User: An arginine flanked by leucines sits on a helix of my target, a carrier domain-containing protein from Acetobacteraceae.
The target sequence: MLQLAAIPSIPHLPRLRTVLCDVLGVPHAKASLDLDLAEALACDEHDRHEVVVAMDVHYGIAVRDDEVEACETIADILRLVAAKHAQERRLYN
The starting antibody Fv: VH: EVQLVESGGGLVQPGKSLKLSCEASGFTFDDYNMHWVRQAPGRGLESVAYISDDGSTTKYADAVKGRFTVSRDNAKNLLFLQMNILKSEDTAMYYCARDIFGLEYWGQGTMVTVSS VL: DIQMTQSPSSLPASLGDRVTINCQASQDRRGNLNWYQQKPGKAPKLLIYYNNNLADGVPSRFSGSGSGRDSSFTISSLESEDIGSYYCQQDHRRPLTFGPGTKLEIK

Computed backbone of the complex, before any changes:
């Protein structure tokens, strides 16, 4: 079912954080938004691809692997995903 | 509705201290990184301090390192800026702002004037 | 820290003009570039986040673009309510840093 853009452009932050922490294998109690994906979380190319898959599954948005590769922290991924979500809402308006 | 309300500004003499507060409402405060941003009269915006959502990481502009301390009380939805050894160049409107998706929400600001 | 430059510093323009403001970061900001409008006596208002995304309620005449170190902000057709100061801001590294600002005035 297609939904028109009465939905806020930025997704519900607690739900998005939960999805990302689950994908990255990070306990929520230890998941500061500033944690470095490579150094603190040992996040590799496979983990970053799992983020791409999760965004498609949970939000129906297309995030490219090279865009996630450019992210350094959980907050960077949140900003990327929010921007993609907003762009898709604009297309339906 | 998201609201940020700064308080604690005023006129102080150089070398003295002042503590600013920002009260947050309408959102889950401990989900968000927070910032203090200042603007001297007639001048541009300058980031002052940053604090992560859980308070574990802080960053400061070079001009205030060693003099200012940012902190937060997530149980009370409060953000603080302790300003020590104030200088005339610290005279500015001080805003708190909510991070992550750009600084979408700002307070109305509290004015700090440092003058002898 | 990432230093930001912005040009022009002052921009007189006529109603209906296409207005462009440029911003450059000292290093690749990787899409993390925001634009703000500030009216006299008011707190800044977010217009554009993550390079080219309009914040909620921002008119479509505003747009952002750029990559690497370079960014631009455009108003396609200037309206009288667009008077104010405009700031770019990098969102890649903490502390955040702002450009020095551009004062947009109607001729």
């Amino acid at each position: 079912m297609l939904q028109l853009a009465a939905i806020p452009s930025i997704p519900h932050l607690p739900r998005l954080r939960t999805v990302l922490c689950d994908v990255l294998g990070v306990p929520h109690a230890k998941a500061s938004l500033d944690l470095d994906l490579a150094e603190a979380l040992a996040c590799d190319e496979h983990d970053r691809h799992e983020v791409v898959v999760a965004m498609d599954v949970h939000y129906g948005i297309a995030v490219r692997d090279d865009e996630v590769e450019a992210c350094e922290t959980i907050a960077d991924i949140l900003r990327l995903v929010a921007a993609k979500h907003a762009q898709e809402r604009r297309l339906y308006n | 509705e998201v609201q940020l309300v700064e308080s604690g500004g005023g006129l102080v003499q150089p070398g003295k201290s002042l503590k600013l507060s920002c009260e947050a409402s309408g959102f889950t405060f401990d989900d968000y990184n927070m910032h203090w941003v200042r603007q001297a009269p007639g001048r541009g915006l300058e980031s002052v301090a940053y604090i992560s959502d859980d308070g574990s990481t802080t960053k400061y502009a070079d001009a205030v390192k060693g003099r200012f301390t940012v902190s937060r009380d997530n149980a009370k939805n409060l953000l603080f800026l302790q300003m020590n050894i104030l200088k005339s160049e610290d005279t500015a409107m001080y805003y708190c702002a909510r991070d992550i998706f750009g600084l979408e929400y700002w307070g109305q600001g509290t004015m700090v004037t440092v003058s002898s | 820290d990432i230093q930001m430059t912005q040009s022009p510093s002052s921009l007189p323009a006529s109603l209906g003009d296409r207005v462009t403001i440029n911003c450059q970061a000292s290093q690749d900001r990787r899409g993390n570039l925001n634009w703000y409008q500030q009216k006299p006596g008011k707190a800044p208002k977010l217009l554009i986040y993550y390079n080219n995304n309009l914040a909620d309620g921002v008119p479509s005449r505003f747009s952002g673009s750029g990559s690497g170190r370079d960014s631009s902000f455009t108003i396609s057709s200037l309206e009288s309510e667009d008077i104010g100061s405009y700031y770019c801001q990098q969102d890649h590294r903490r502390p955040l840093t702002f450009g020095p600002g551009t004062k947009l005035e109607i001729k």
How does the antibody meet it?

Reply: That arginine, Arg79, pairs with light Asp91, while heavy Phe101 lies against it and nearby hydrophobic residues. Every structure, gain, loss and neutral effect here is computed rather than measured. Numbering is sequential along each chain; antibody residues are marked heavy or light, and the others are the target's.

User: What is the predicted net effect of heavy Asp53→Glu with light Leu54→Tyr?

Reply: Essentially none. The longer acid keeps the salt bridge to Arg17, and the tyrosine leans on Arg90 without evident benefit. The starting design stays.

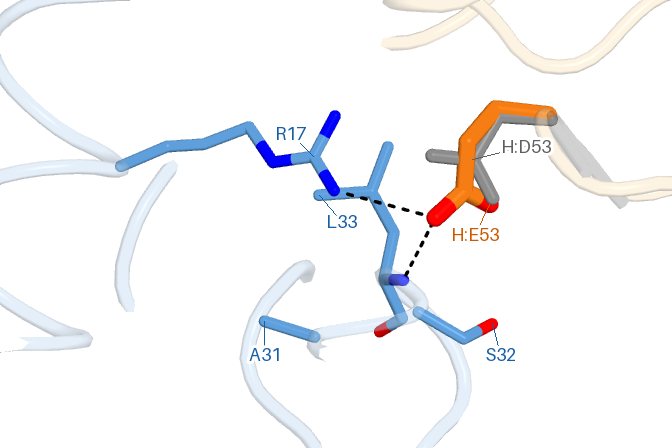
Heavy Asp53→Glu near Arg17, Ser32 and Leu33, with the old side chain gray, the new orange and target residues blue. These views use one predicted model apiece and draw its polar contacts as dashes; some don't hold up in repeat predictions, and the text doesn't count them.

User: Is light Asn52→Lys predicted to be enhancing, neutral or detrimental?

Reply: Detrimental. The asparagine only grazes Gln87 and Arg90, and the lysine variant cannot be placed reliably. Repulsion from Arg90 is one possible reason.

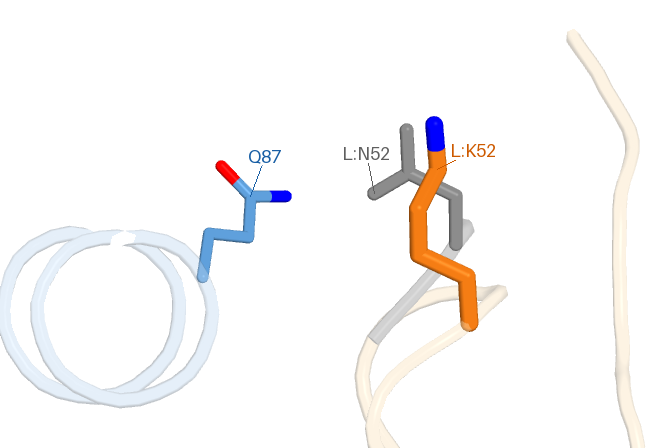
Light Asn52→Lys beside Gln87.

User: Which way would light Arg30→His with light Asp56→Tyr move predicted binding?

Reply: It stays put. Histidine trades a salt bridge with Glu72 for contact with Ala70, and tyrosine gives up a hydrogen bond to Ser9. Neither original interaction seems essential.

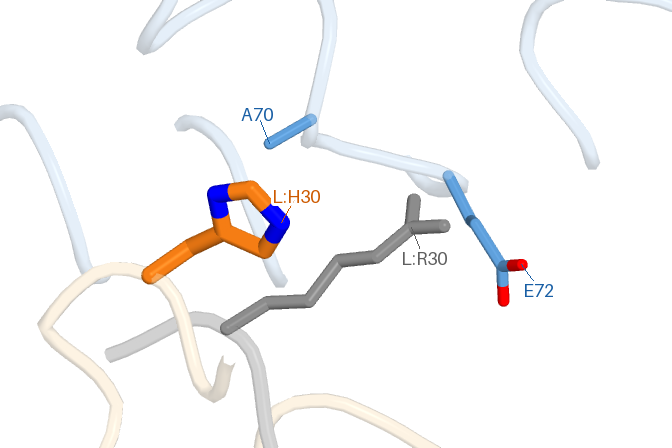
Light Arg30→His near Ala70 and Glu72.

User: After heavy Asn33→Met with light Leu96→Tyr, does predicted binding go down?

Reply: No, it goes up, making this the best design so far. Methionine keeps the Leu33 contact and reaches Ala75, suiting that nonpolar surface. Tyrosine hydrogen-bonds to Arg79, where leucine had no lasting contact. Arg79 also gains a salt bridge from heavy Asp99 and a backbone hydrogen bond from heavy Ile100. Both substitutions carry forward, their contributions unseparated.

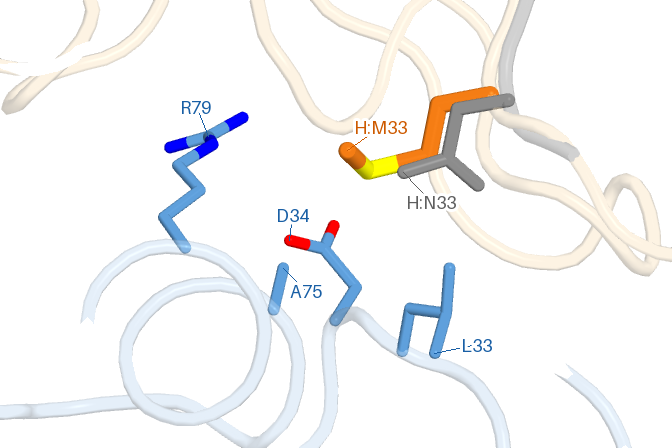
Heavy Asn33→Met among Leu33, Asp34, Ala75 and Arg79.

User: Do heavy Tyr32→Glu and light Arg94→Tyr tighten or loosen the modelled complex?

Reply: They loosen it greatly, leaving no trustworthy pose. The variant replaces a ring against Leu13 with a charge and removes the arginine that pairs with Asp34. Either could be responsible.

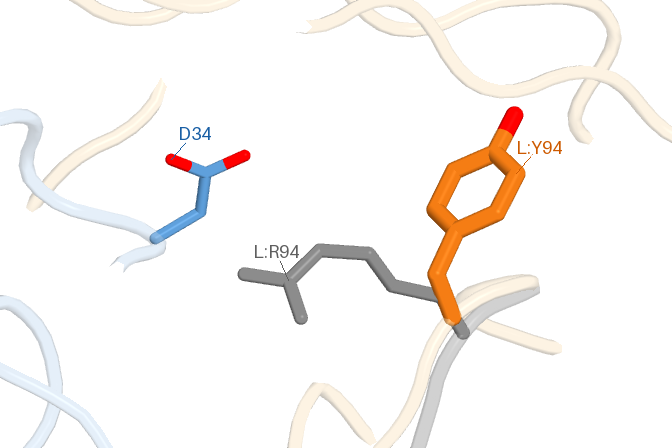
Light Arg94→Tyr beside Asp34.

User: Is heavy Asp99→Tyr worth synthesizing for tighter binding?

Reply: No, it is predicted to bind worse. Tyrosine touches and hydrogen-bonds to Arg79, but the salt bridge goes, as does heavy Ile100's contact with Leu78. A compact negative charge seems the better partner.

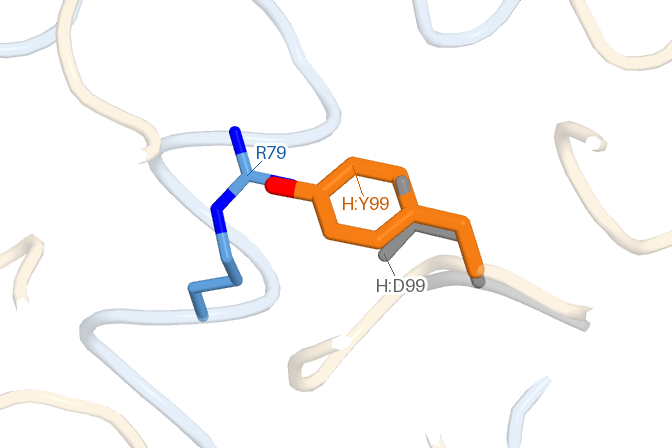
Heavy Asp99→Tyr beside Arg79.

User: What net effect is expected from heavy Tyr32→Asn alone?

Reply: A large loss, with no dependable pose. A small polar amide probably cannot cover Leu13 as the ring does.

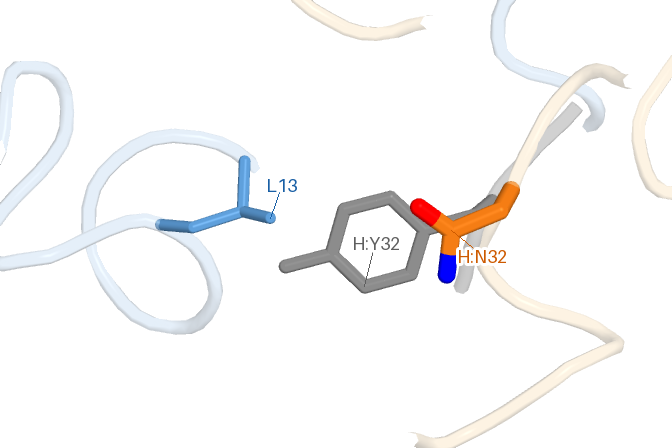
Heavy Tyr32→Asn beside Leu13.

User: How would you classify heavy Ile100→Val with light Tyr50→Phe?

Reply: Neutral, by prediction. Valine loses Leu13 and Leu33 but keeps Leu78 and the backbone bond to Arg79. Phenylalanine covers Arg79, Leu80 and Ala83 as tyrosine does, so that hydroxyl looks dispensable.

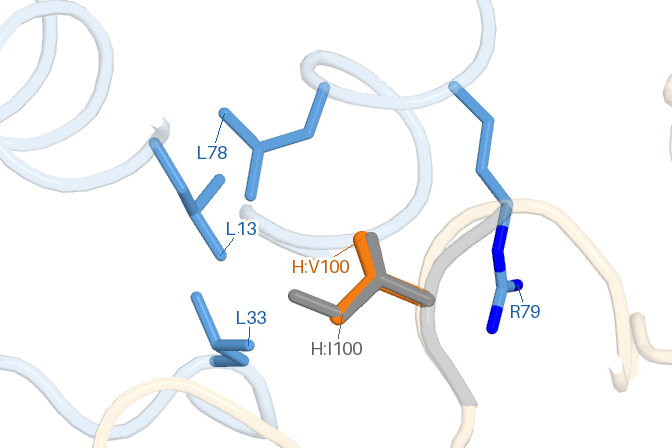
Heavy Ile100→Val among Leu13, Leu33, Leu78 and Arg79.

User: In what direction would heavy Asp53→Leu with light Tyr50→Asn take binding?

Reply: Sharply downward in the model, and the pose becomes uncertain. Leucine cannot reproduce the aspartate's salt bridge to Arg17 or its hydrogen bonds to Ser32 and the Leu33 backbone. Asparagine removes the ring over Leu80 and Ala83. Both may matter.

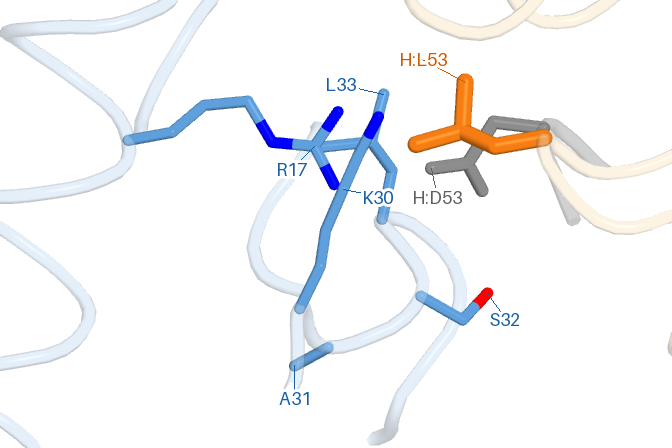
Heavy Asp53→Leu, laid onto the earlier design's pose, near Arg17, Ser32 and Leu33.

User: Does binding fall with just heavy Asp53→Tyr?

Reply: Yes, it is predicted to fall steeply, with no convincing placement. Since glutamate is tolerated here, this spot beside Arg17 probably needs an acid, though the ring's bulk may also hurt.

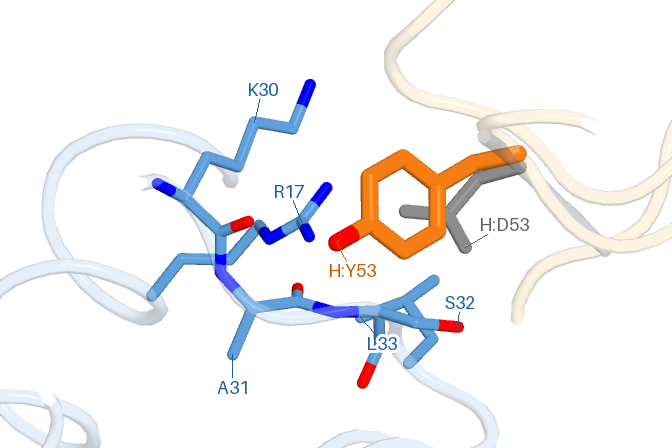
Heavy Asp53→Tyr, laid onto the earlier design's pose, near Arg17, Ser32 and Leu33.

User: Does light His92→Arg tighten or loosen the computed complex?

Reply: It tightens it, and this becomes the best design so far. Histidine merely brushes Glu72, whereas the longer, positively charged arginine forms a salt bridge with it. Light Asn32 also gains a hydrogen bond to Asp76 in the same acidic patch.

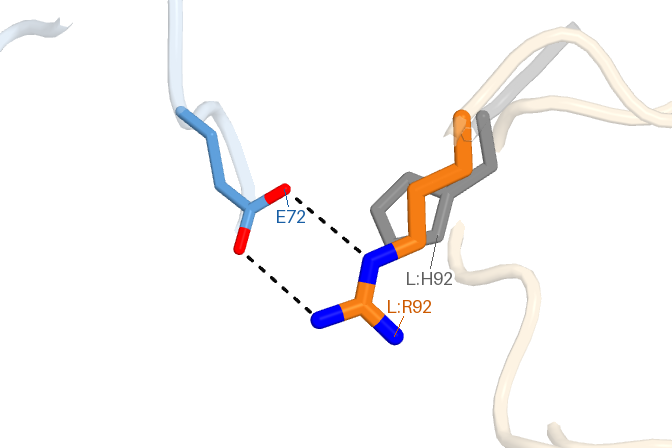
Light His92→Arg beside Glu72.

User: Would heavy Asp31→Arg with heavy Tyr32→Arg be worth making?

Reply: No, weaker binding is predicted. Salt bridges to Arg17 and Lys30 disappear, along with the ring's contact with Leu13. Both arginines instead meet the target's Tyr92, perhaps pushed away by its basic residues.

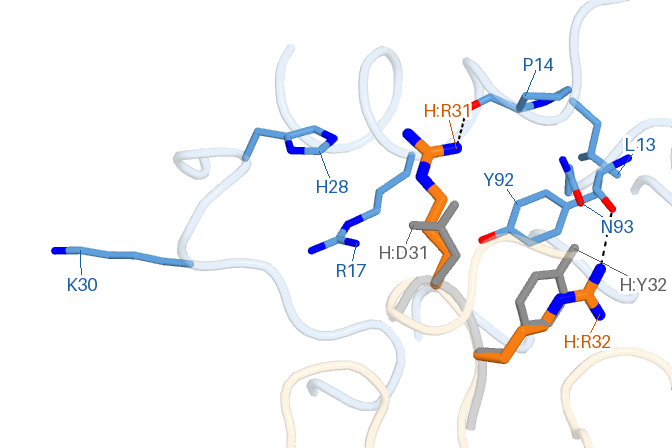
Heavy Asp31→Arg and Tyr32→Arg near the target's Leu13, Arg17, Lys30 and Tyr92.

User: What is the net effect of light Tyr49→Asp with light Tyr50→Gln?

Reply: A large predicted loss. Light Tyr49 skims the surface around Ala82 and Ala83, where aspartate finds no stable partner. Glutamine keeps Arg79 but loses Leu80 and Ala83. Polar side chains seem poorly suited to this nonpolar helix face.

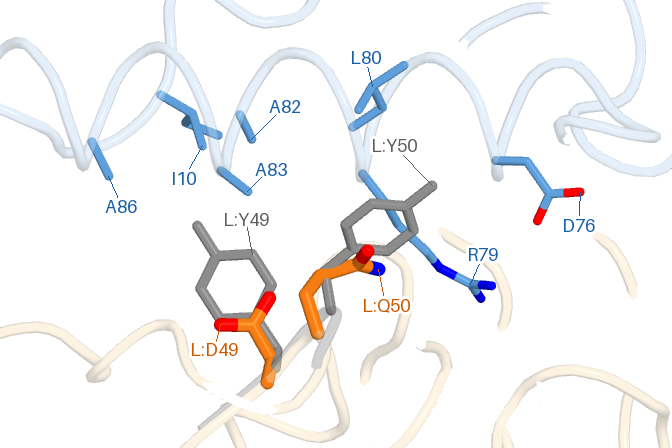
Light Tyr49→Asp and Tyr50→Gln near Arg79, Leu80, Ala82 and Ala83.

User: Is heavy Tyr32→Ser with light Arg92→Tyr enhancing, neutral or detrimental?

Reply: Strongly detrimental in the model, with no reliable pose. It removes both the ring against Leu13 and a salt bridge to Glu72, so the blame cannot be divided.

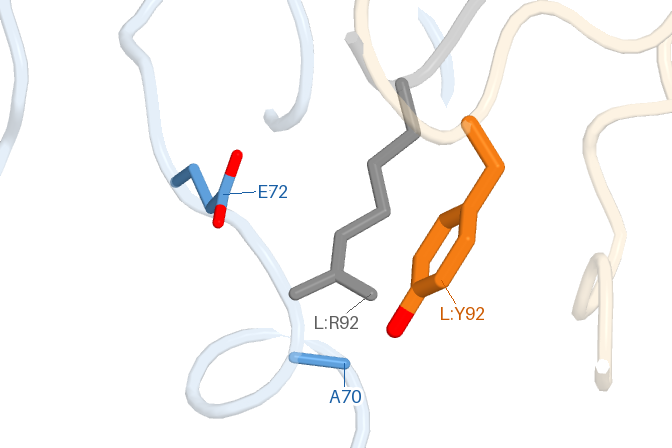
Light Arg92→Tyr near Ala70 and Glu72.

User: Where would heavy Asp31→Ala with light Arg93→Gly move predicted binding?

Reply: It stays about level. Alanine keeps the backbone hydrogen bond to Arg17 but drops the salt bridges to Arg17 and Lys30; glycine loses one to Glu72. Heavy Asp53 and light Arg92 still serve Arg17 and Glu72, which may explain the tolerance.

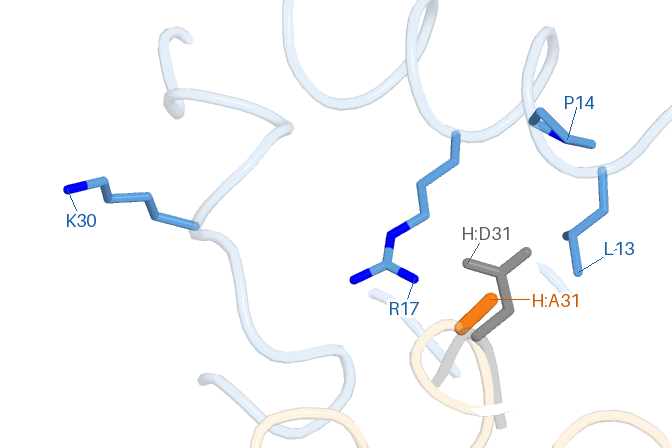
Heavy Asp31→Ala near Leu13, Arg17 and Lys30.

User: Does binding drop after heavy Tyr32→Phe with heavy Tyr50→Phe?

Reply: No, it is predicted to hold. The rings still rest against Leu13 and Asp34 respectively, though the hydrogen bond to Asp34 goes. At heavy position 32, the ring appears to matter more than the hydroxyl.

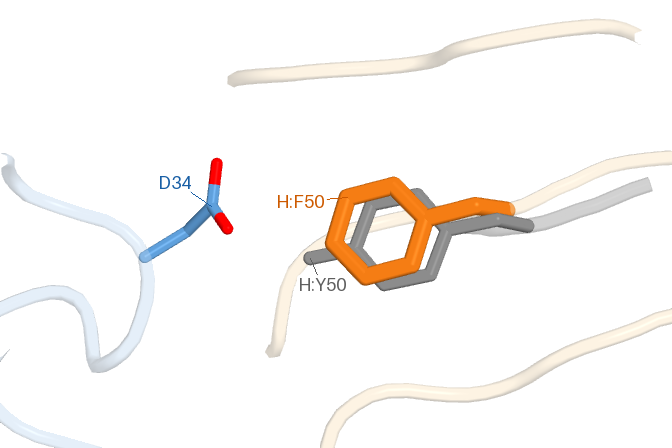
Heavy Tyr50→Phe beside Asp34.

User: Do light Asn53→Ala and light Arg94→Leu tighten or loosen the modelled complex?

Reply: They tighten it, giving a new best design so far. Alanine keeps Ala83 but loses a hydrogen bond to Arg90, and leucine gives up the Asp34 salt bridge without finding another partner. Those losses do not explain the gain. New contacts elsewhere may contribute: heavy Asp31 with Leu13, light Tyr49 with Ala82, and light Arg92 with the Ala70 backbone.

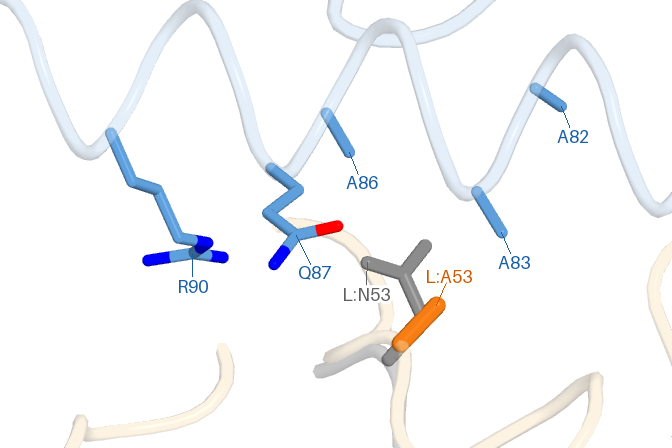
Light Asn53→Ala near Ala83, Gln87 and Arg90.

User: Which design is best overall?

Reply: That one, carrying heavy Asn33→Met and light Asn53→Ala, His92→Arg, Arg94→Leu and Leu96→Tyr. It is predicted to bind far better than the start, with a confidently modelled interface.
Its sequence: VH: EVQLVESGGGLVQPGKSLKLSCEASGFTFDDYMMHWVRQAPGRGLESVAYISDDGSTTKYADAVKGRFTVSRDNAKNLLFLQMNILKSEDTAMYYCARDIFGLEYWGQGTMVTVSS VL: DIQMTQSPSSLPASLGDRVTINCQASQDRRGNLNWYQQKPGKAPKLLIYYNNALADGVPSRFSGSGSGRDSSFTISSLESEDIGSYYCQQDRRLPYTFGPGTKLEIK

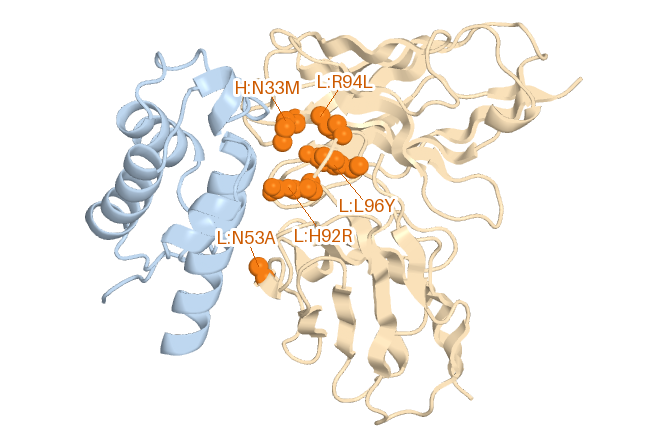
The final complex, target pale blue and antibody pale orange, with side chains that differ from the start as orange spheres.

User: What does this target want from a binder?

Reply: The predictions favor surrounding Arg79 with acids and hydrogen-bond partners: heavy Asp99, light Asp91 and light Tyr96. They also favor an acid at heavy 53 for Arg17, and arginine at light 92 for Glu72 and Asp76.

Nonpolar surfaces call for an aromatic ring at heavy 32 against Leu13 and, on evidence from paired substitutions, at light 50 over Leu80 and Ala83. Heavy Met33, Ile100 and Phe101 cover the patch around Leu33 and Leu78.

The predictions argue against swapping those rings for polar side chains, removing the acids at heavy 53 or 99, or placing lysine at light 52. The salt bridges from heavy 31 and light 30, 93 and 94 appear expendable.